# Side-chain swaps in a minibinder against a Kluyveromyces glutaredoxin-like protein

The target is a glutaredoxin-like protein from Kluyveromyces.

Target sequence: MFRNIRKFHSSKILYNISDVQLTLFSKQQCGLCDTAKSVMDQVLQKPDFKDCKYKVVDIMDPENKQWFDKYCFDVPVLHAHNIDNASEGKVEKLFHRFDEKKVQDLVVKIK

Starting binder: GEEEEEEMSPEDFKENVYSSVSQFLSAAGNEELLRQLAEAYKAGGLKEFARVVKQILSEVIKEDPELADEVESMKSKAEARFKALESS

Predicted complex (target, then binder):
Amino acid sequence: MFRNIRKFHSSKILYNISDVQLTLFSKQQCGLCDTAKSVMDQVLQKPDFKDCKYKVVDIMDPENKQWFDKYCFDVPVLHAHNIDNASEGKVEKLFHRFDEKKVQDLVVKIK
Amino acid sequence: GEEEEEEMSPEDFKENVYSSVSQFLSAAGNEELLRQLAEAYKAGGLKEFARVVKQILSEVIKEDPELADEVESMKSKAEARFKALESS
């Protein structure tokens, strides 16, 4: 007679990751940025992370002048924040070089 | 925190500056300054590249006063970061 099954793990998402906004600040002709985009593509293919909101911001686009002023020589930069609480004190960031594990850990920190 | 972020290597920073300044110059249509930047980048040497970038951005400030504040900010950031890389 076996139990148990009380710890039924992960037939459902236990936490709603769709509350996380990921924003990659980037530019063209940027090898580090290309690597970061590939990392983001790989992370967002995973079931646990596929529902995160994700956008890429081209800092060289004139409409993104505030981000150019801030990150012109620092891209790629990844921001993560909870959509319901976007205050600056709650934005987590990764700079320059990061892998899938670092991105996944960042997202988990936001939840 | 920020102290735990990897600092950009001199080569990565030089590339980052080159790509941003070259795209900026291309959008402004300044082919002569773009050529000068490319020559300095190709030549190697961090100090000479830093000097040429500073010179180029100063010239942009003179040629386009509407962009002066933005370009001055860019110039100041580049200068501070080149100086930090040279002293470490």
């Amino acid at each position: 007679m076996f139990r148990n099954i009380r710890k039924f793990h992960s037939s459902k998402i236990l936490y709603n990751i769709s509350d996380v906004q990921l924003t990659l600040f980037s530019k063209q002709q940027c090898g580090l940025c290309d690597t970061a985009k590939s990392v983001m593509d790989q992370v967002l293919q995973k079931p646990d992370f596929k529902d995160c909101k994700y956008k890429v911001v081209d800092i060289m686009d004139p409409e993104n002048k505030q981000w150019f002023d801030k990150y012109c020589f620092d891209v790629p930069v990844l921001h993560a924040h909870n959509i319901d609480n976007a205050s600056e004190g709650k934005v987590e960031k990764l700079f320059h070089r990061f892998d899938e594990k670092k991105v996944q850990d960042l997202v988990v920190k936001i939840k | 925190g920020e102290e735990e972020e990897e600092e950009m290597s001199p080569e990565d920073f030089k590339e980052n500056v080159y790509s941003s300044v070259s795209q900026f110059l291309s959008a402004a249509g300044n082919e002569e300054l773009l050529r000068q930047l490319a020559e300095a980048y190709k030549a190697g040497g961090l100090k000479e590249f830093a000097r040429v970038v500073k010179q180029i951005l100063s010239e942009v400030i003179k040629e386009d006063p509407e962009l002066a504040d933005e370009v001055e900010s860019m110039k100041s950031k580049a200068e501070a970061r080149f100086k930090a890389l040279e002293s470490s």

All structures and binding effects here are computed rather than measured, so they may be mistaken.

## Helix 1 and the N-terminal loop

The first mutant is p.Ser20Asn. In binder helix 1, Ser20 hydrogen-bonds to the target's Lys27 and Cys72 backbone and rests against its Phe73. Predicted affinity falls sharply. The mutant cannot be placed reliably on the target, so its contacts are unknown, but the amide may be too bulky for a spot that suits a small hydroxyl.

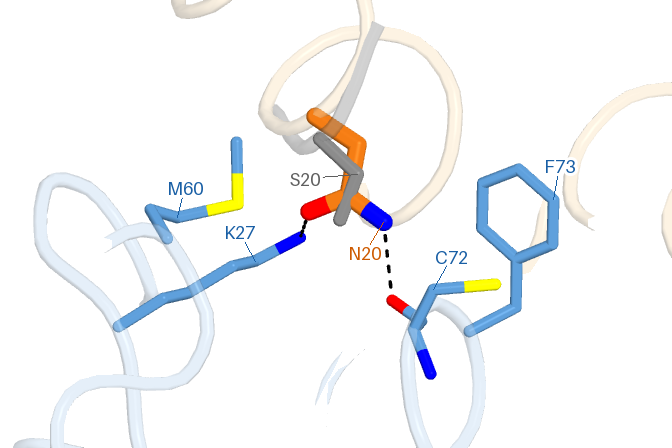
The p.Ser20Asn swap by target Lys27, Met60, Cys72 and Phe73, with the old side chain gray, the new one orange and target residues blue. Here and below, any dashes link polar atoms that lie close in one sampled model; the text counts only contacts that most of the models share.

Next is p.Glu5Asp, in the binder's N-terminal loop, where Glu5 lies against target Phe95. Computed binding is essentially unchanged. The shorter Asp makes no lasting contact, which suggests the Phe95 contact is worth little. The starting design remains the incumbent.

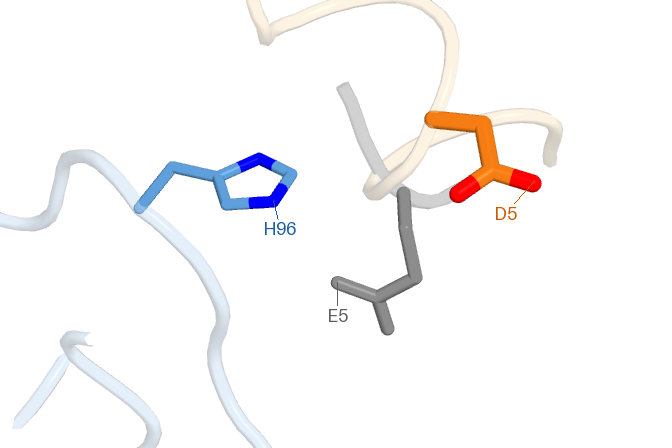
The p.Glu5Asp swap near target His96, with the old binder overlaid on the new pose.

Further along that loop, p.Met8Tyr replaces a methionine touching target Asp74 and His96. Predicted affinity rises, and this mutant becomes the incumbent. Tyr8 sits against Leu32 and His96 and hydrogen-bonds to the Phe73 backbone. Binder Asn16 also gains a bond to that backbone, while binder Glu6 and Glu70 meet target Arg97 and Lys65, respectively. Tyrosine probably suits the site by combining a ring for the nonpolar surface with a hydroxyl for the main chain.

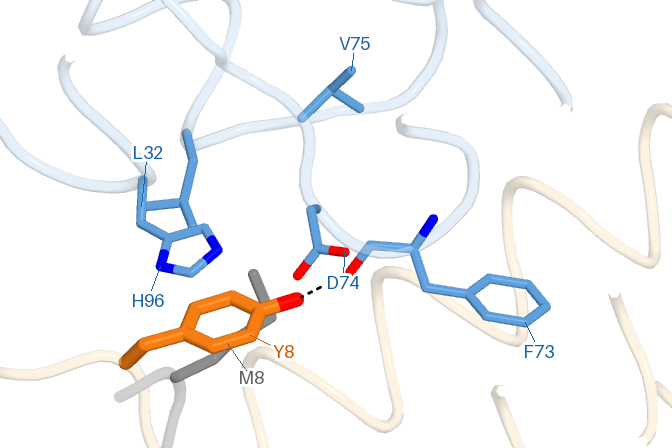
The p.Met8Tyr swap among target Leu32, Phe73, Asp74, Val75 and His96.

## Around the target's Phe73 loop

The double mutant p.Val21Phe/p.Met74Phe changes helices 1 and 4. Val21 only grazes target Phe73, while Met74 touches both Phe68 and Phe73. Computed binding goes down steeply. Phe74 keeps those partners and adds Cys72, but Phe21 has no stable contact, and binder Ser20 and Glu6 lose touch with target Phe73 and Arg97, respectively. The added rings may crowd the site, though neither can be blamed individually.

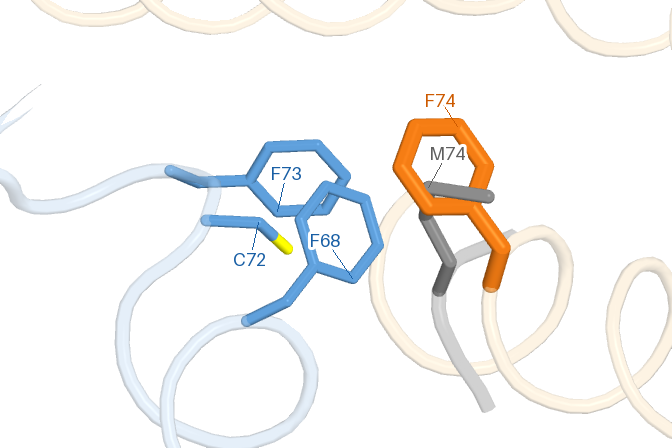
The p.Met74Phe swap beside target Phe68, Cys72 and Phe73.

In p.Glu5Met/p.Tyr8Trp, both swaps are in the binder's loop. Glu5 now lies against the like-charged target Asp99, and Tyr8 spans Leu32, His96 and the Phe73 backbone. The result is a large fall in predicted affinity. Met5 touches Phe95, and Trp8 contacts Leu32 and Asp74 and hydrogen-bonds to His96. However, neither position 8 nor binder Asn16 bonds to the Phe73 backbone any longer. That loss is a plausible cause, although the pair does not isolate it.

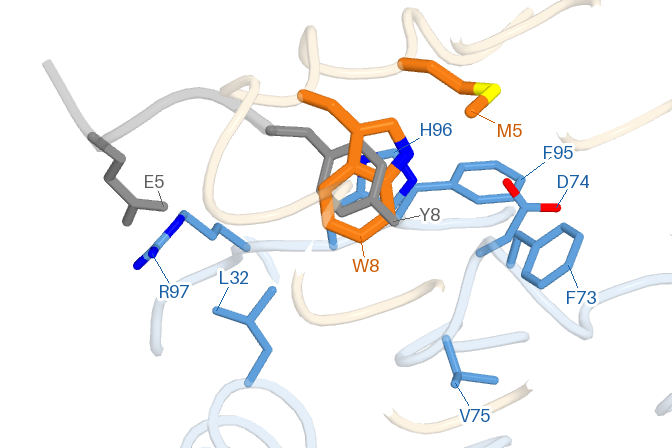
The p.Glu5Met/p.Tyr8Trp swaps, with target residues including Leu32, Phe73, Phe95 and His96.

## Helix 1 along the Lys27 loop

Now take p.Ser19Thr/p.Ala28Ile. Ser19 hydrogen-bonds to target Lys27, whereas Ala28, later in the same helix, has no regular target partner. Computed binding goes up, and both swaps join Tyr8 in the incumbent. Thr19 retains the Lys27 bond, Ile28 stays off the target, and binder Ser20 now nestles against target Cys72. The larger side chains might seat the helix better, but the contacts explain little and cannot say which swap helps.

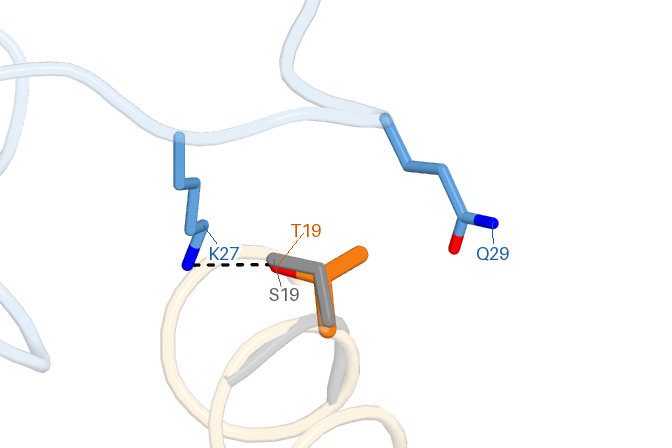
The p.Ser19Thr swap next to target Lys27 and Gln29.

With p.Ser26Gln, the swap replaces a helix 1 serine that has no persistent contact with the target. Predicted affinity holds steady. Gln26 finds no partner either, as expected for a position outside the interface, and the incumbent keeps serine.

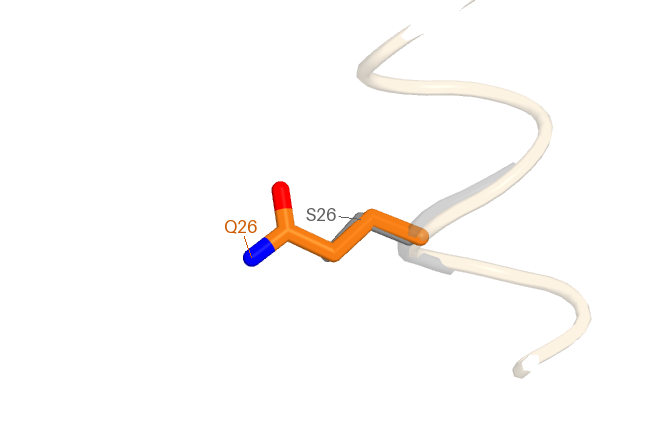
The p.Ser26Gln swap, with no target residue near enough to draw.

The mutant p.Val21Thr/p.Gln23Leu alters the same helix. Val21 leans on target Phe73, and Gln23 touches Met60 while hydrogen-bonding to the Gln28 backbone. Computed binding stays about level, so neither swap is kept. Thr21 just brushes Phe73, and Leu23 trades the hydrogen bond for contact with Lys27 and Gln29, still touching Met60. Threonine preserves valine's shape and leucine's packing may offset the lost bond, though opposing effects could also be cancelling.

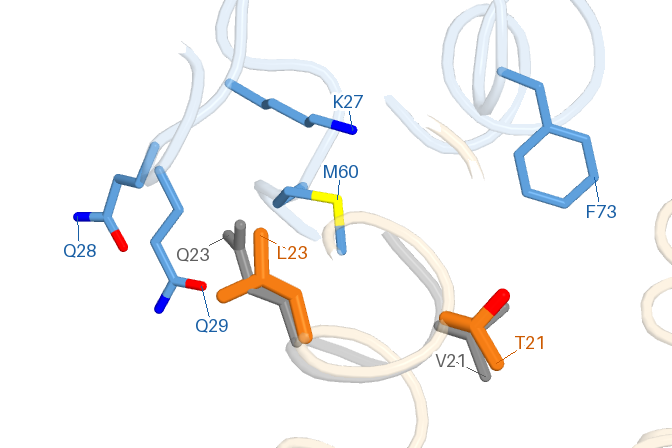
The p.Val21Thr/p.Gln23Leu swaps by target Lys27, Gln28, Gln29, Met60 and Phe73.

## Phe73 and its flanks

The swap p.Phe13Tyr adds a hydroxyl to a helix 1 ring that sits against target Phe73. Predicted affinity falls a long way. Tyr13 still touches Phe73, while target Cys72 exchanges its packing contact with binder Ser20 for one with binder Lys77. These shifts hardly explain so large a loss. Perhaps the hydroxyl is buried without a partner, which would cost its hydrogen bonds to water.

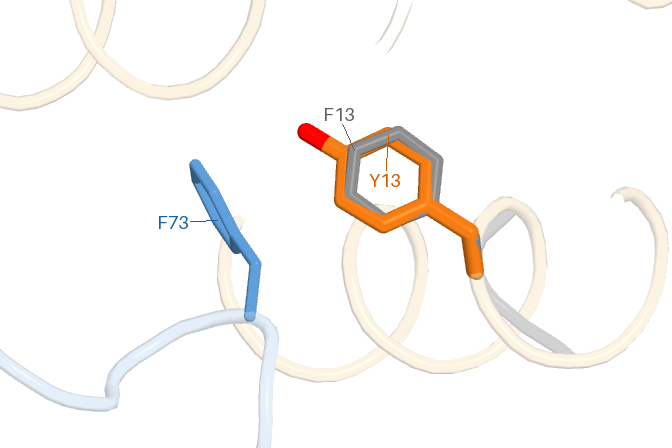
The p.Phe13Tyr swap against target Phe73.

Then p.Tyr8Met restores the original loop residue in place of the tyrosine that contacts target Leu32, His96 and the Phe73 backbone. Down goes computed binding, by a wide margin. Met8 returns to Asp74 and His96, and the bonds from position 8 and binder Asn16 to the Phe73 backbone disappear. Binder Glu6 gains a salt bridge to target Lys102, apparently too little to compensate. This single swap supports tyrosine's value with Thr19 and Ile28 present.

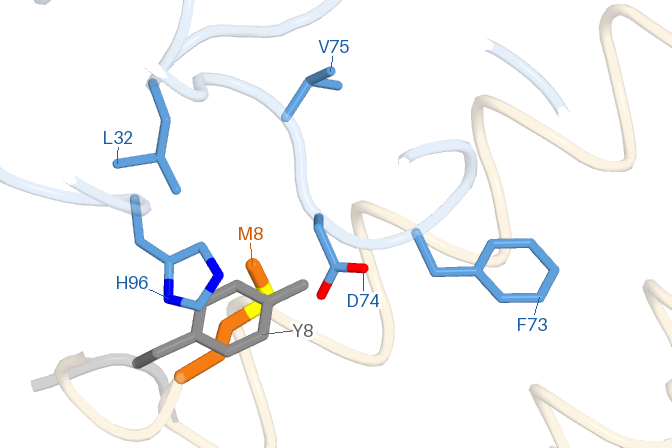
The p.Tyr8Met swap among target Leu32, Phe73, Asp74, Val75 and His96.

On binder helix 4, p.Glu70Tyr replaces a glutamate that touches target Lys65 and lies close to the like-charged Asp69. There is no real change in predicted affinity, and Glu70 stays. Tyr70 contacts Lys65 and Phe68 and removes the charge pairing with Asp69. Water may already screen that repulsion, leaving little to gain.

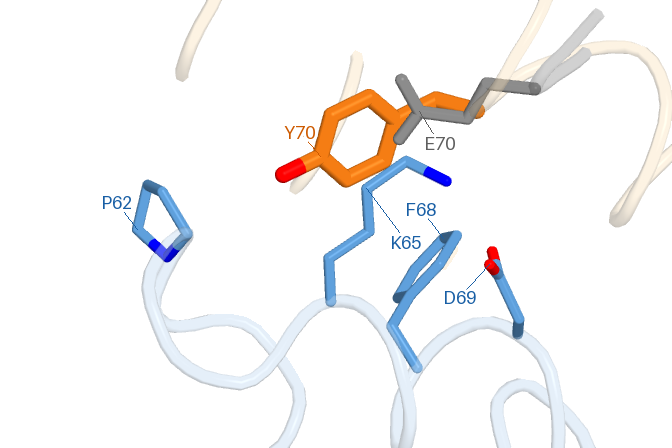
The p.Glu70Tyr swap near target Pro62, Lys65, Phe68 and Asp69.

## The middle of helix 1

The swap p.Gln23Asn shortens the side chain that touches target Met60 and bonds to the Gln28 backbone. Computed binding goes down markedly. Asn23 keeps Met60 but loses the hydrogen bond, presumably for lack of reach. The Leu23 double mutant lacks that bond too and fares about as well as the incumbent, so the likely trouble is losing it without extra packing in return.

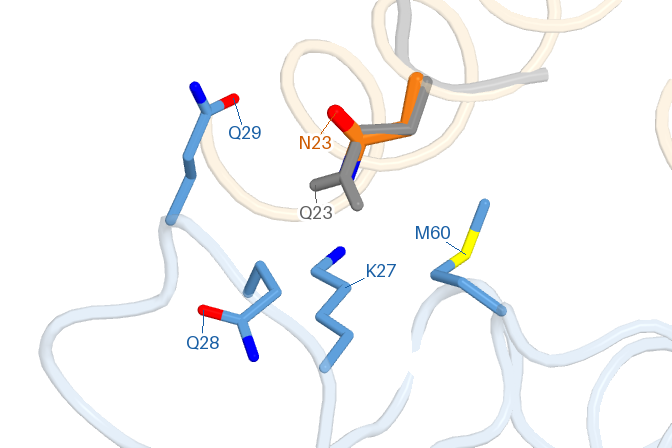
The p.Gln23Asn swap by target Lys27, Gln28, Gln29 and Met60.

With p.Val21Gly, the binder gives up a side chain resting on target Phe73. Predicted affinity falls. Gly21 makes no consistent contact, and glycine also tends to loosen helices. Considered alongside the Thr21 and Phe21 double mutants, this suggests a preference for a compact, branched side chain.

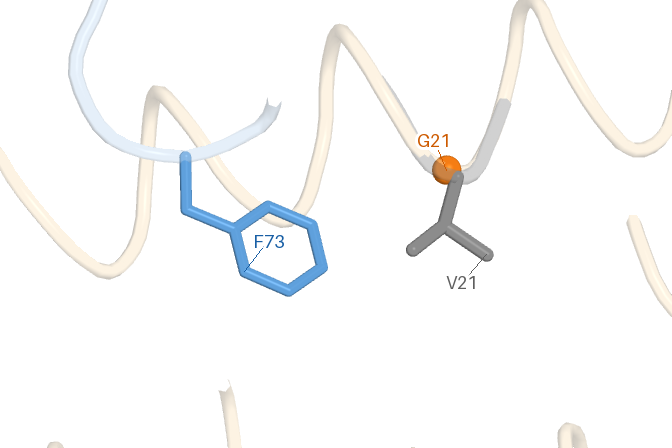
The p.Val21Gly swap beside target Phe73.

## The N-terminal loop and helix 4

In the binder's loop, p.Glu5Ser removes the negative charge near target Asp99. Computed binding barely moves, and the swap is not kept. Ser5 forms no lasting contact. As with Asp5, the position seems to contribute little, which makes Trp8 the likelier cause of the loss in p.Glu5Met/p.Tyr8Trp.

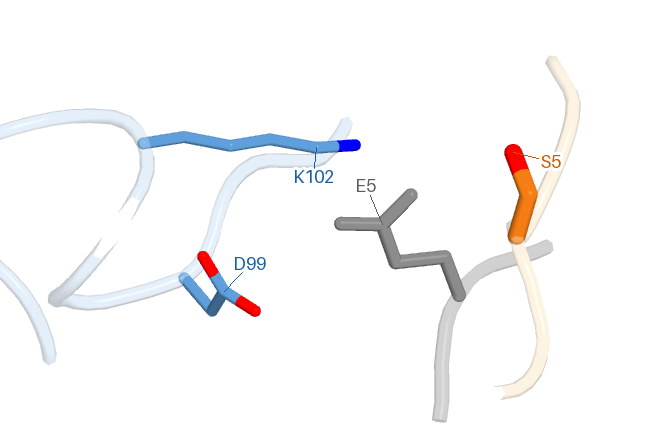
The p.Glu5Ser swap near target Asp99 and Lys102.

The mutant p.Tyr8Asn puts a small amide in place of the ring that meets target Leu32 and His96 and bonds to the Phe73 backbone. A steep fall in predicted affinity follows. Asn8 touches only His96, although binder Asp12 picks up Leu32. Polarity alone appears insufficient: like Met and Trp, Asn fails to reproduce tyrosine's combination of packing and a backbone bond.

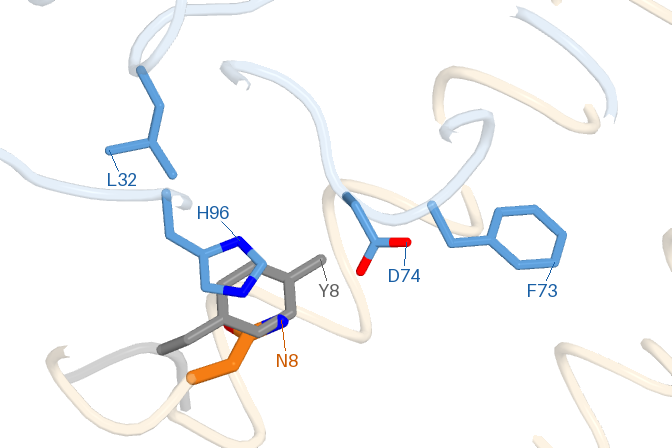
The p.Tyr8Asn swap among target Leu32, Phe73, Asp74 and His96.

In helix 4, p.Arg81Asn replaces an arginine that forms a salt bridge with target Asp74. Computed binding goes down. Asn81, short and neutral, no longer engages the target, so the missing salt bridge is the probable reason.

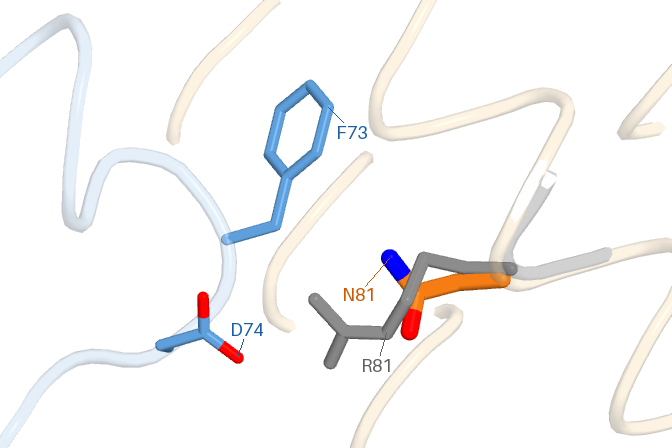
The p.Arg81Asn swap near target Phe73 and Asp74.

## What this target wants from a binder

The best design is p.Met8Tyr/p.Ser19Thr/p.Ala28Ile, with a confidently modelled interface and predicted affinity far above that of the start.

Final binder: GEEEEEEYSPEDFKENVYTSVSQFLSAIGNEELLRQLAEAYKAGGLKEFARVVKQILSEVIKEDPELADEVESMKSKAEARFKALESS

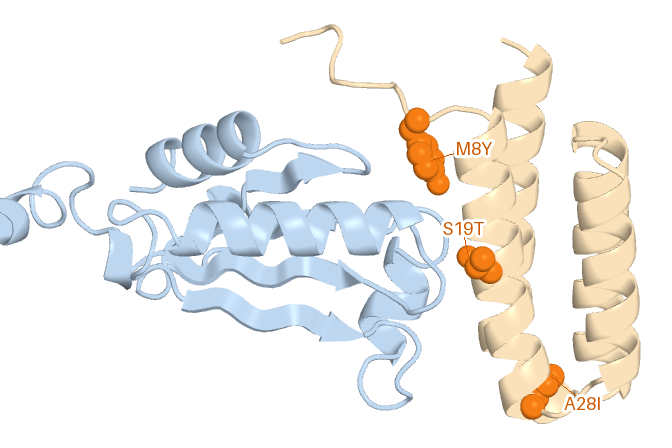
The whole final complex, with the target pale blue, the binder pale orange and side chains that differ from the start as orange spheres.

The predictions favor a snug, largely nonpolar cradle for target Phe73, built from binder Phe13, Val17, Val21, Met74 and Ala78, with Asn16, Ser20 and Lys77 alongside. Position 13 does better with Phe than Tyr, and position 21 appears to want something valine-sized.

Around that cradle, they favor well-placed hydrogen bonds. Binder Tyr8 and Asn16 hold the target's Phe73 backbone, and the small Ser20 links its Lys27 and Cys72. Binder Gln23 needs its reach to the target's Gln28 backbone, unless packing replaces that bond, and Arg81 supplies a long, positive partner for target Asp74. Thr19 and Ile28 are supported only as a pair.

Binder positions 5, 26 and 70 look tolerant, and relieving like-charge pairs at 5 or 70 brings no predicted gain. The computed results argue against replacing Tyr8, enlarging Ser20, shortening Gln23 or Arg81, using glycine at 21, or adding rings at 21 and 74 together.